A minibinder against a Magnaporthales But2 domain protein

The target was a ubiquitin 3 binding protein But2 C-terminal domain-containing protein from Magnaporthales, possibly a single domain of it. Its site combined β-strands with proline-rich loops.

Target sequence: MQFTTVLVALLATAVSAAPAPAEVSKRACQFVAASPPGVSVSKGSPQGVAFYPPSSAVGACQLEAYFPAGFAISSSGAAAVNVIDVNGNSPGSIVGTITFASSPTEPTRRFINSFGCRSYMAYRLEIAGAGPGSVSFPATPGAGLRMSHSC

Starting binder, 90 residues: GLTEEQKKVIEELRKLHEEMKKVLEEFKEELKKNPSERVKELYEFQKDYLKNYKKQIDKGGYTLEELKQMLKYMKKGYKKLKEIVEELRA

The predicted pose of the binder on its target:
């Protein structure tokens, strides 16, 4: 390990200091990637996405977008995306709106919404505005839409 | 050029996509028997989900690790689609 095992150890050190009877490390966030992991949405051409949290998930499932520094995202026009519930408590409802963006120099993490975890969670992505717009990015492990849980 | 291992995973993805299309046709038949707005919405989601996966497979340009991740989650999607259809039949 040449990428400085010390850096990995520093990333593993949680600043959550609550004196709880349960071990704080048992609540370190875990992630479930989107299926499919890539995004390709344009006006009139929505995309479905699913998540499969494990039965062991603790606490809420938080839907978010994560991109490492310099991650390439292709977009045109008004590219804000509605996230629409398909298989939850409010089917058909918009549960969040996001414009996918990355930073050239820093990782980014953008929160969309929080839900009770279910073994199957499905959403429809569609361009929010009335005009032409598109956004896409490739399937890349650890990047894109994900759910955090067991935080 | 694609490696032999990448070609193998792509072929698995294509076969799985065809199997999921068969289950989607079963879903369509269940919708005809018991039409409801909720069941129709789930059917349309699965149809769009499968179309998008095919578009991603056909686009190409993925590393082996990206292809393996796609296969992992497409297998989960296949199992879930079969579960949904089975629940509709019950």
């Amino acid at each position: 390990m040449q990428f400085t095992t010390v850096l990995v150890a520093l990333l593993a050190t949680a600043v959550s200091a609550a004196p709880a009877p349960a071990e704080v490390s048992k609540r370190a966030c875990q992630f479930v990637a989107a299926s499919p992991p890539g995004v390709s949405v344009s006006k009139g051409s929505p995309q479905g996405v699913a998540f499969y949290p494990p039965s062991s998930a603790v606490g809420a499932c938080q839907l978010e977008a994560y991109f490492p520094a310099g991650f390439a995202i292709s977009s045109s026009g008004a590219a804000a995306v509605n996230v629409i519930d398909v298989n939850g408590n409010s089917p058909g409802s918009i549960v969040g709106t996001i414009t996918f963006a990355s930073s050239p120099t820093e990782p980014t993490r953008r929160f969309i919404n929080s839900f009770g975890c279910r073994s199957y969670m499905a959403y429809r992505l569609e361009i929010a505005g009335a005009g032409p717009g598109s956004v896409s990015f490739p399937a890349t492990p650890g990047a894109g839409l994900r759910m955090s849980h067991s935080c | 050029g694609l490696t032999e291992e990448q070609k193998k995973v792509i072929e698995e993805l294509r076969k799985l996509h065809e199997e999921m299309k068969k289950v989607l046709e079963e879903f369509k038949e269940e919708l005809k028997k018991n039409p409801s707005e909720r069941v129709k919405e789930l059917y349309e989601f699965q149809k769009d989900y499968l179309k998008n996966y095919k578009k991603q497979i056909d686009k190409g340009g993925y590393t082996l690790e990206e292809l393996k991740q796609m296969l992992k989650y497409m297998k989960k999607g296949y199992k879930k689609l079969k579960e949904i259809v089975e629940e509709l039949r019950a």

The binder engaged mainly through its second and third helices. All structures and changes in binding were computed rather than measured. Each mutant was made from, and compared with, the best design so far, called the template.

Binding after Tyr53→Arg and Lys76→Gln was predicted to be far weaker, and the starting design stayed. On helix 2, Tyr53 had hydrogen-bonded to target Ser35 and leaned on Pro36; on helix 3, Lys76 had rested against target Tyr52. The mutant could not be placed reliably, and neither replacement could be blamed alone.

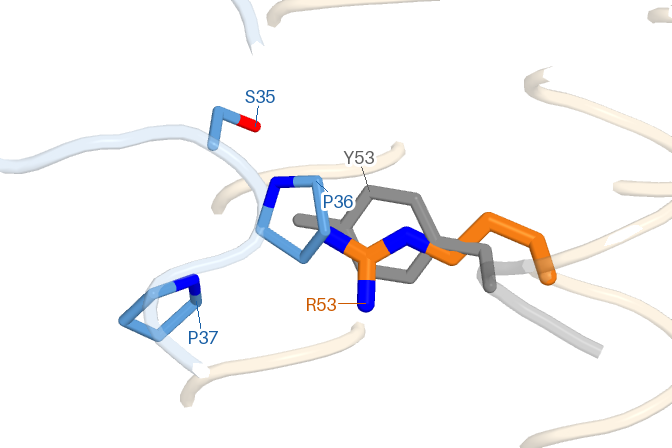
Tyr53→Arg near target Ser35, Pro36 and Pro37, with the old side chain gray, the new one orange and target residues blue. Throughout, dashed lines are the polar contacts of just the one model drawn; the text follows the consensus of the predictions, so the two can differ.

Following Gln56→Phe in helix 2, the binder was expected to hold more tightly, and this mutant became the template. The ring gave up glutamine's hydrogen bond to the target's Gly38 backbone, kept contact with Pro36 and Gly38, and reached Val39. Covering this nonpolar patch probably outweighed the lost bond.

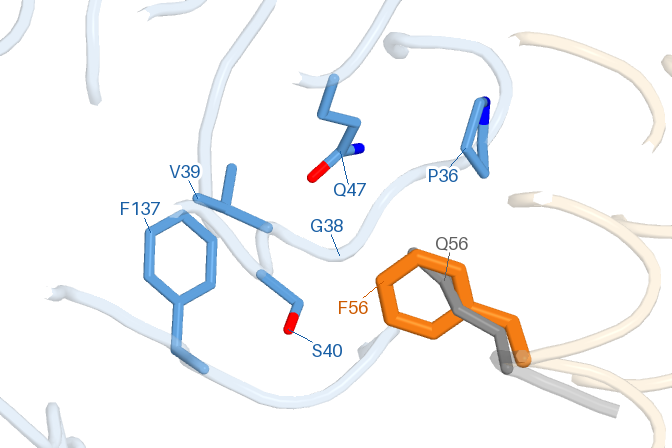
Gln56→Phe near target Pro36, Gly38 and Val39.

Predicted affinity with Gly77→Ser in helix 3 stayed close to that of the template, which was kept. Glycine had only grazed target Tyr52, whereas serine hydrogen-bonded to it. Losses elsewhere, including binder Arg38's bond to target Asn87, may have offset the gain.

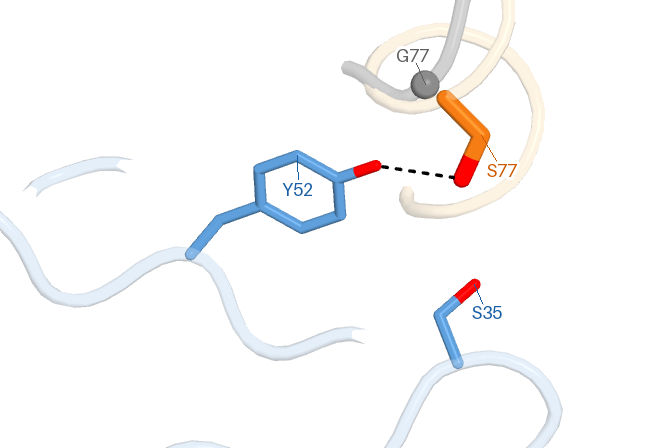
Gly77→Ser near target Ser35 and Tyr52.

Modelled binding after Lys80→His in helix 3 was weaker, so lysine stayed. Both side chains lay against target Tyr120, leaving no clear local explanation, although binder Arg38 and Leu42 lost touch with target Asn87.

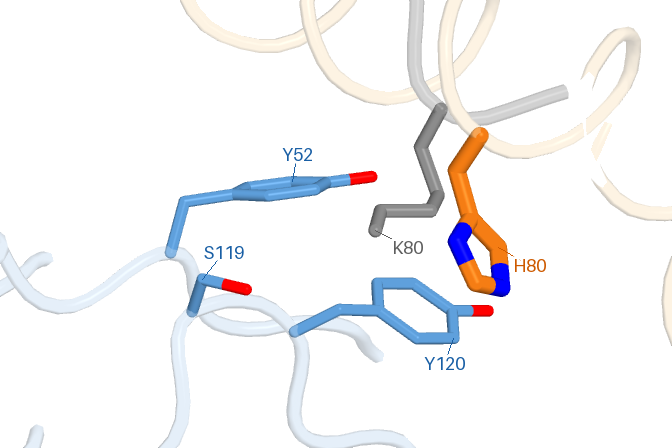
Lys80→His near target Tyr52 and Tyr120.

With Tyr73→Asp in helix 3, the binder was predicted to hold about as tightly, and the template stood. Tyrosine had covered target Ala33 and Ser35, while aspartate reached only Ser35. The ring therefore seemed dispensable.

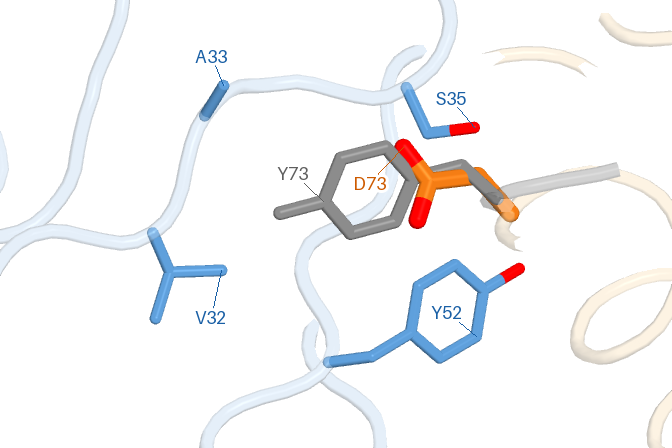
Tyr73→Asp near target Ala33 and Ser35.

Computed affinity with Lys76→Met was essentially unchanged, and the replacement was not kept. Methionine lay against target Tyr52 as lysine had, suggesting that this contact depended little on charge.

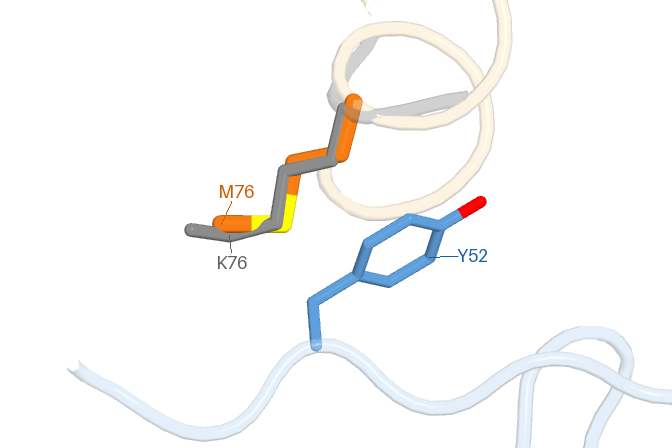
Lys76→Met beside target Tyr52.

Binding after Phe45→Ile and Tyr62→His was predicted to be much weaker, and both were dropped. Phe45, on helix 2, had sat against target Gly48, Val49, Val86 and Ala122, and Tyr62, in a binder loop, against target Ala139. No trustworthy arrangement of the complex emerged to show which change mattered.

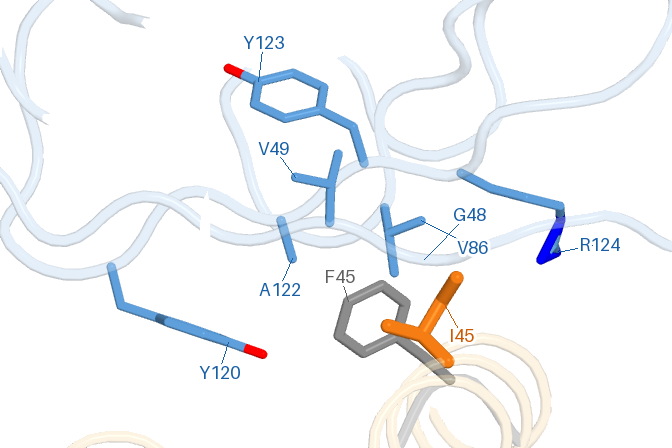
Phe45→Ile near target Gly48, Val49, Val86 and Ala122.

Following Tyr53→Arg alone, the binder was expected to hold far less tightly, so tyrosine stayed. Again the complex could not be modelled with confidence. A flexible, charged arginine presumably could not reproduce the tyrosine's bond to target Ser35 and its fit against Pro36, which could also account for the first mutant.

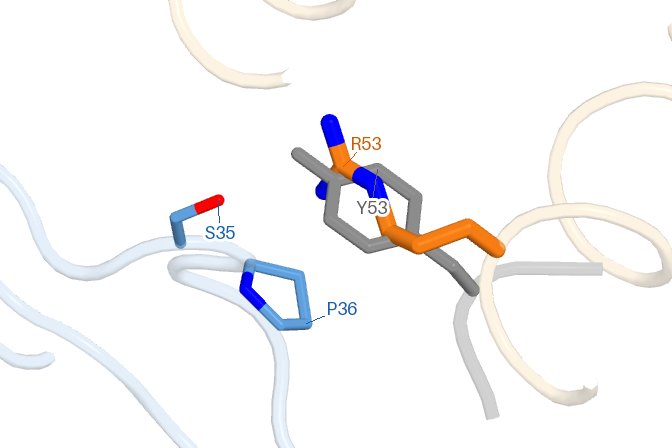
Tyr53→Arg near target Ser35 and Pro36.

Predicted affinity with Arg38→His and Phe45→Leu declined, and the template was retained. Arg38, on helix 2, had hydrogen-bonded to target Asn87 and the Val86 backbone and touched Pro91; histidine scarcely reached that loop. Leucine lost the phenylalanine's contact with target Val49. Either loss could have contributed.

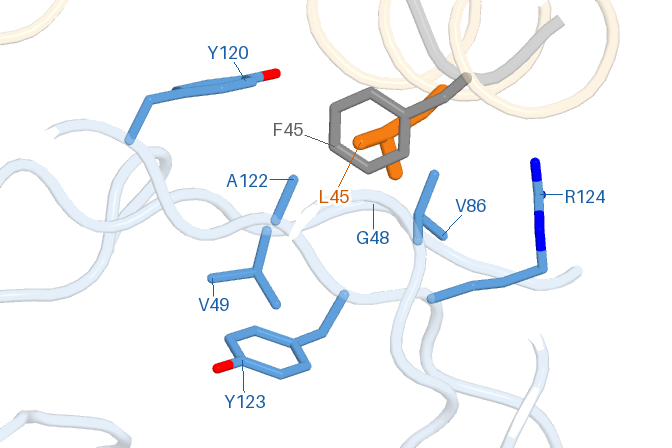
Phe45→Leu near target Gly48, Val49, Val86 and Ala122.

Modelled binding after Arg38→Leu and Leu42→Tyr was far weaker, and neither was kept. Leu38 made no lasting contact, while position 42, a helical turn away, shifted from target Asn87 to Tyr120. Losing the arginine's hydrogen bonds was a plausible cost, though the bulkier tyrosine may have added to it.

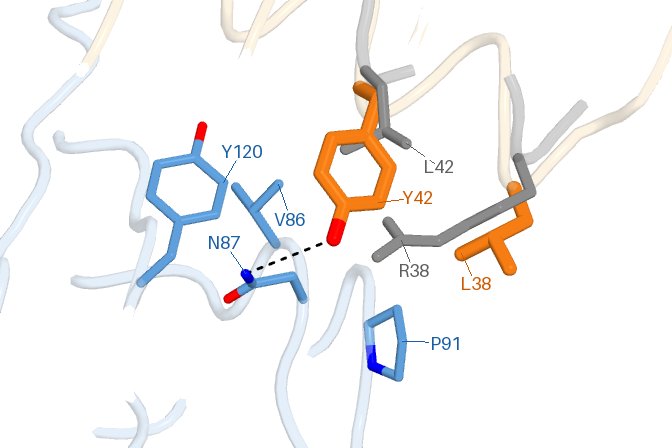
Arg38→Leu and Leu42→Tyr near target Val86, Asn87, Pro91 and Tyr120.

With Arg38→Glu and Ile84→Ser, the binder was predicted to hold less tightly, leaving the template in place. Neither new residue engaged the target steadily. Ile84, on helix 3, had only brushed target Tyr120, so suspicion fell on the lost arginine bonds, but the paired change could not prove it.

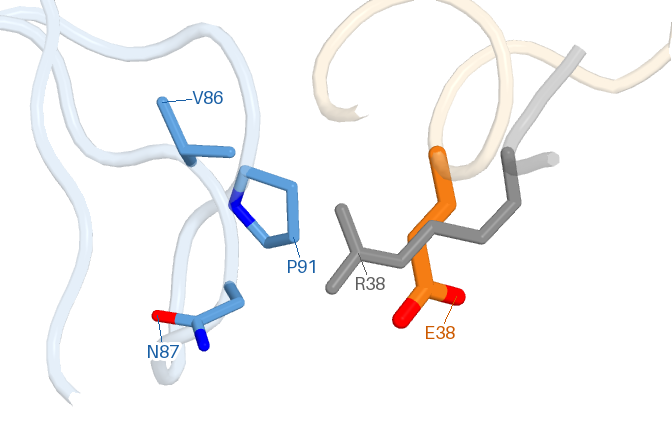
Arg38→Glu near target Val86, Asn87 and Pro91.

Computed affinity with Gly77→Glu improved greatly, making this the new template. Glutamate hydrogen-bonded to target Tyr52 and Tyr120 and lay against the latter, while binder Gln46 lost its own bond to Tyr120. Serine here had reached only Tyr52, so the gain probably came from a longer side chain whose carboxylate could bridge the tyrosines.

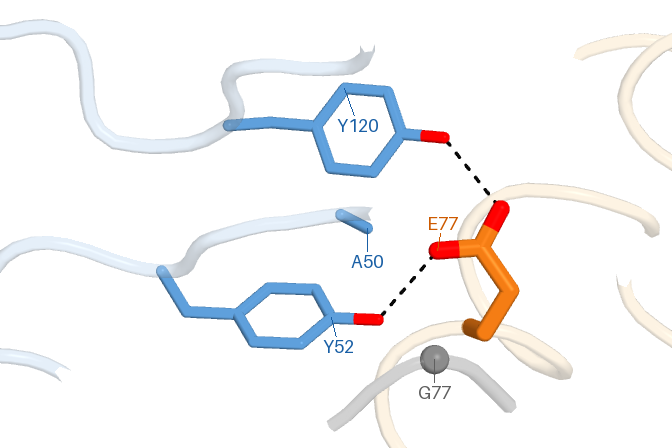
Gly77→Glu near target Ala50, Tyr52 and Tyr120.

Binding after Phe45→His and Asn52→Ala was predicted to be stronger, and both were carried forward. Histidine kept a flat ring against target Gly48, Val49, Val86 and Ala122, adding hydrogen bonds to Tyr120 and the Tyr123 backbone. Ala52, also on helix 2, still touched target Gln47 but lacked asparagine's bond to the Ser40 backbone. Binder Gln46 regained its bond to target Tyr120. The added polar contacts may have helped, but the credit belonged to the pair.

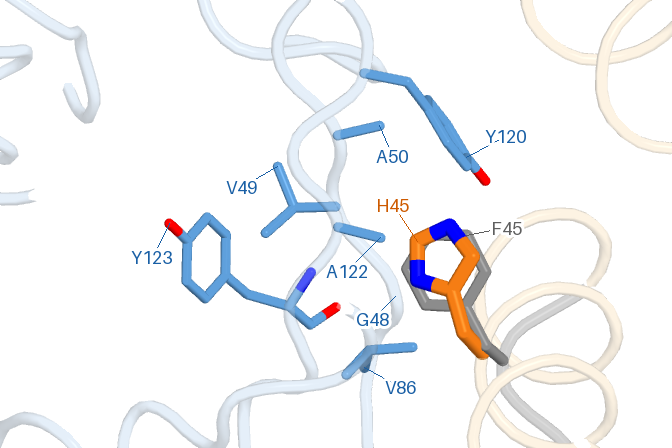
Phe45→His near target Val86, Tyr120, Ala122 and Tyr123.

Following Asp48→Glu in helix 2, the binder was expected to hold about as tightly, so aspartate stayed. Both residues lay against target Pro46 and Gln47 and made a backbone-to-backbone bond with Gly48. The extra methylene apparently added nothing.

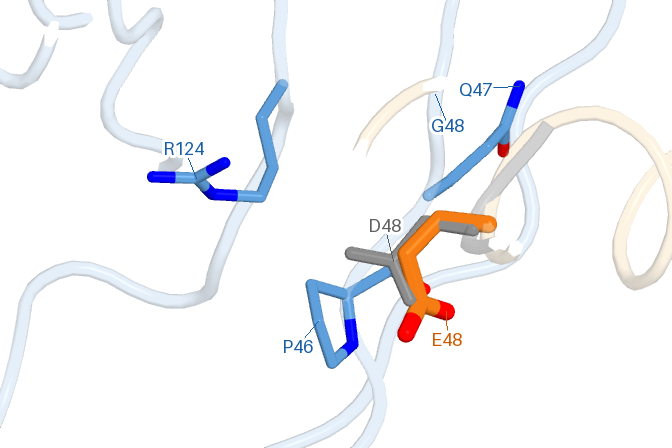
Asp48→Glu near target Pro46, Gln47, Gly48 and Arg124.

Predicted affinity with Glu41→Leu and Tyr49→Val, both in helix 2, improved, and the pair entered the template. Leu41 gave up a salt bridge to target Arg124 and settled against Pro91 as well as Gly92. Binder Val49 kept only target Gly48, losing the tyrosine's bond to Ser35 and contact with Pro36. Meanwhile binder Tyr53, Phe56 and Tyr62 gained packing against target Ser35, Ala139 and Pro138, respectively. A closer overall fit may have repaid the lost polar bonds, which included that of His45 to target Tyr120.

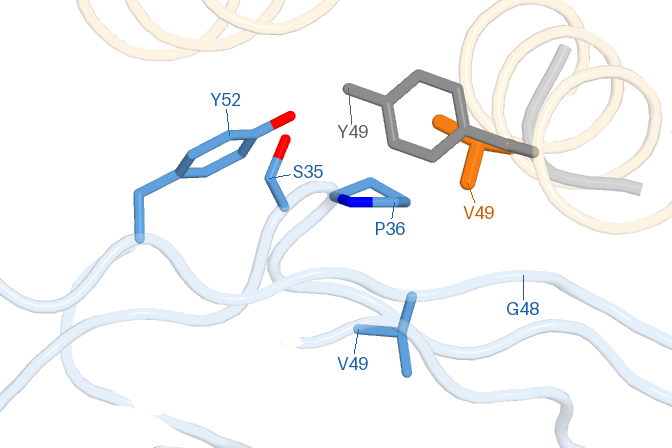
Tyr49→Val near target Ser35, Pro36 and Gly48.

Modelled binding after His45→Phe and Tyr73→Leu was about the same, and the template stood. Phenylalanine covered the same patch, touching target Tyr123 without bonding to its backbone. Leu73 kept target Pro37 and exchanged Ala33 for Ser35. Unless the replacements offset each other, either ring served at position 45.

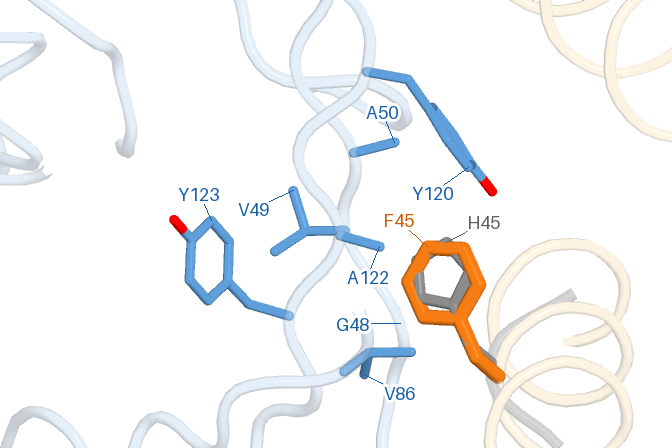
His45→Phe near target Val49, Ala50, Val86 and Tyr123.

With His45→Val and Glu66→Tyr, the binder was predicted to hold less tightly, and neither was adopted. Valine retained target Val86 and Ala122 but lost Gly48, Val49, Ala50 and the Tyr123 bond. Tyr66, on helix 3, spread from target Pro141 onto Ala139 and Thr140, bonding to the latter's backbone, while binder Tyr62 lost contacts with that loop. The poorly filled patch around position 45 was a likely cost, though it was not isolated.

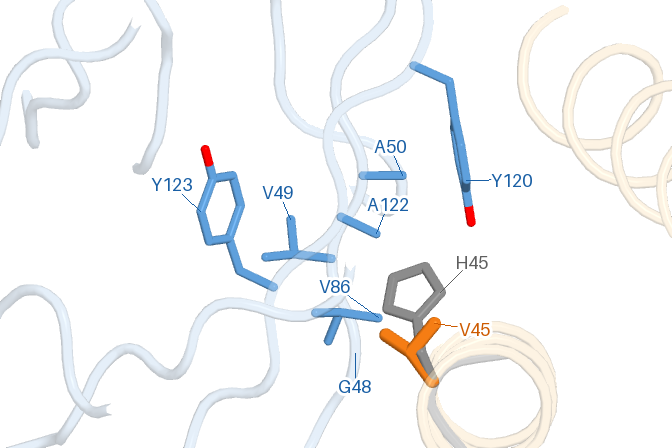
His45→Val near target Gly48, Val49, Val86 and Ala122.

The best design thus carried Glu41→Leu, Phe45→His, Tyr49→Val, Asn52→Ala, Gln56→Phe and Gly77→Glu. It was predicted to bind far better than the start, with a confidently modelled interface.

Final sequence: GLTEEQKKVIEELRKLHEEMKKVLEEFKEELKKNPSERVKLLYEHQKDVLKAYKKFIDKGGYTLEELKQMLKYMKKEYKKLKEIVEELRA

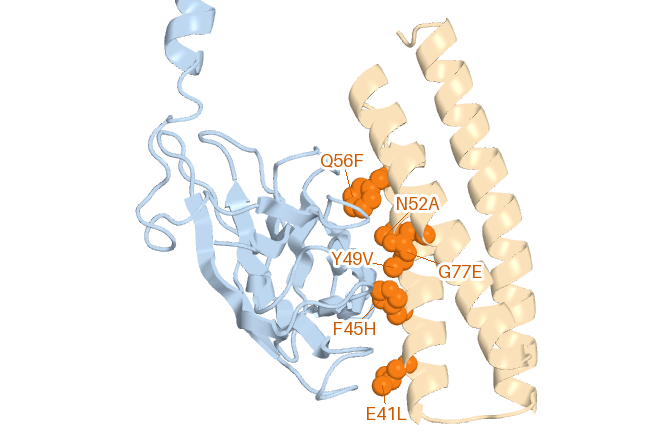
The final complex, with the target pale blue, the binder pale orange and side chains that differ from the start as orange spheres.

Against this target, the predictions most clearly favored a binder with Tyr53 against target Ser35 and Pro36, an aromatic residue at 56 over target Pro36, Gly38 and Val39, and glutamate at 77 bonding to target Tyr52 and a nearby hydroxyl (Ser35 in the final complex). Paired replacements suggested a flat ring, histidine or phenylalanine, at 45 and arginine at 38, and supported leucine at 41 with small side chains at 49 and 52. Binder positions 48, 73 and 76 tolerated the single replacements tried. The predictions argued against arginine at 53 and histidine at 80 and, less directly, against branched aliphatic residues at 45 or giving up Arg38.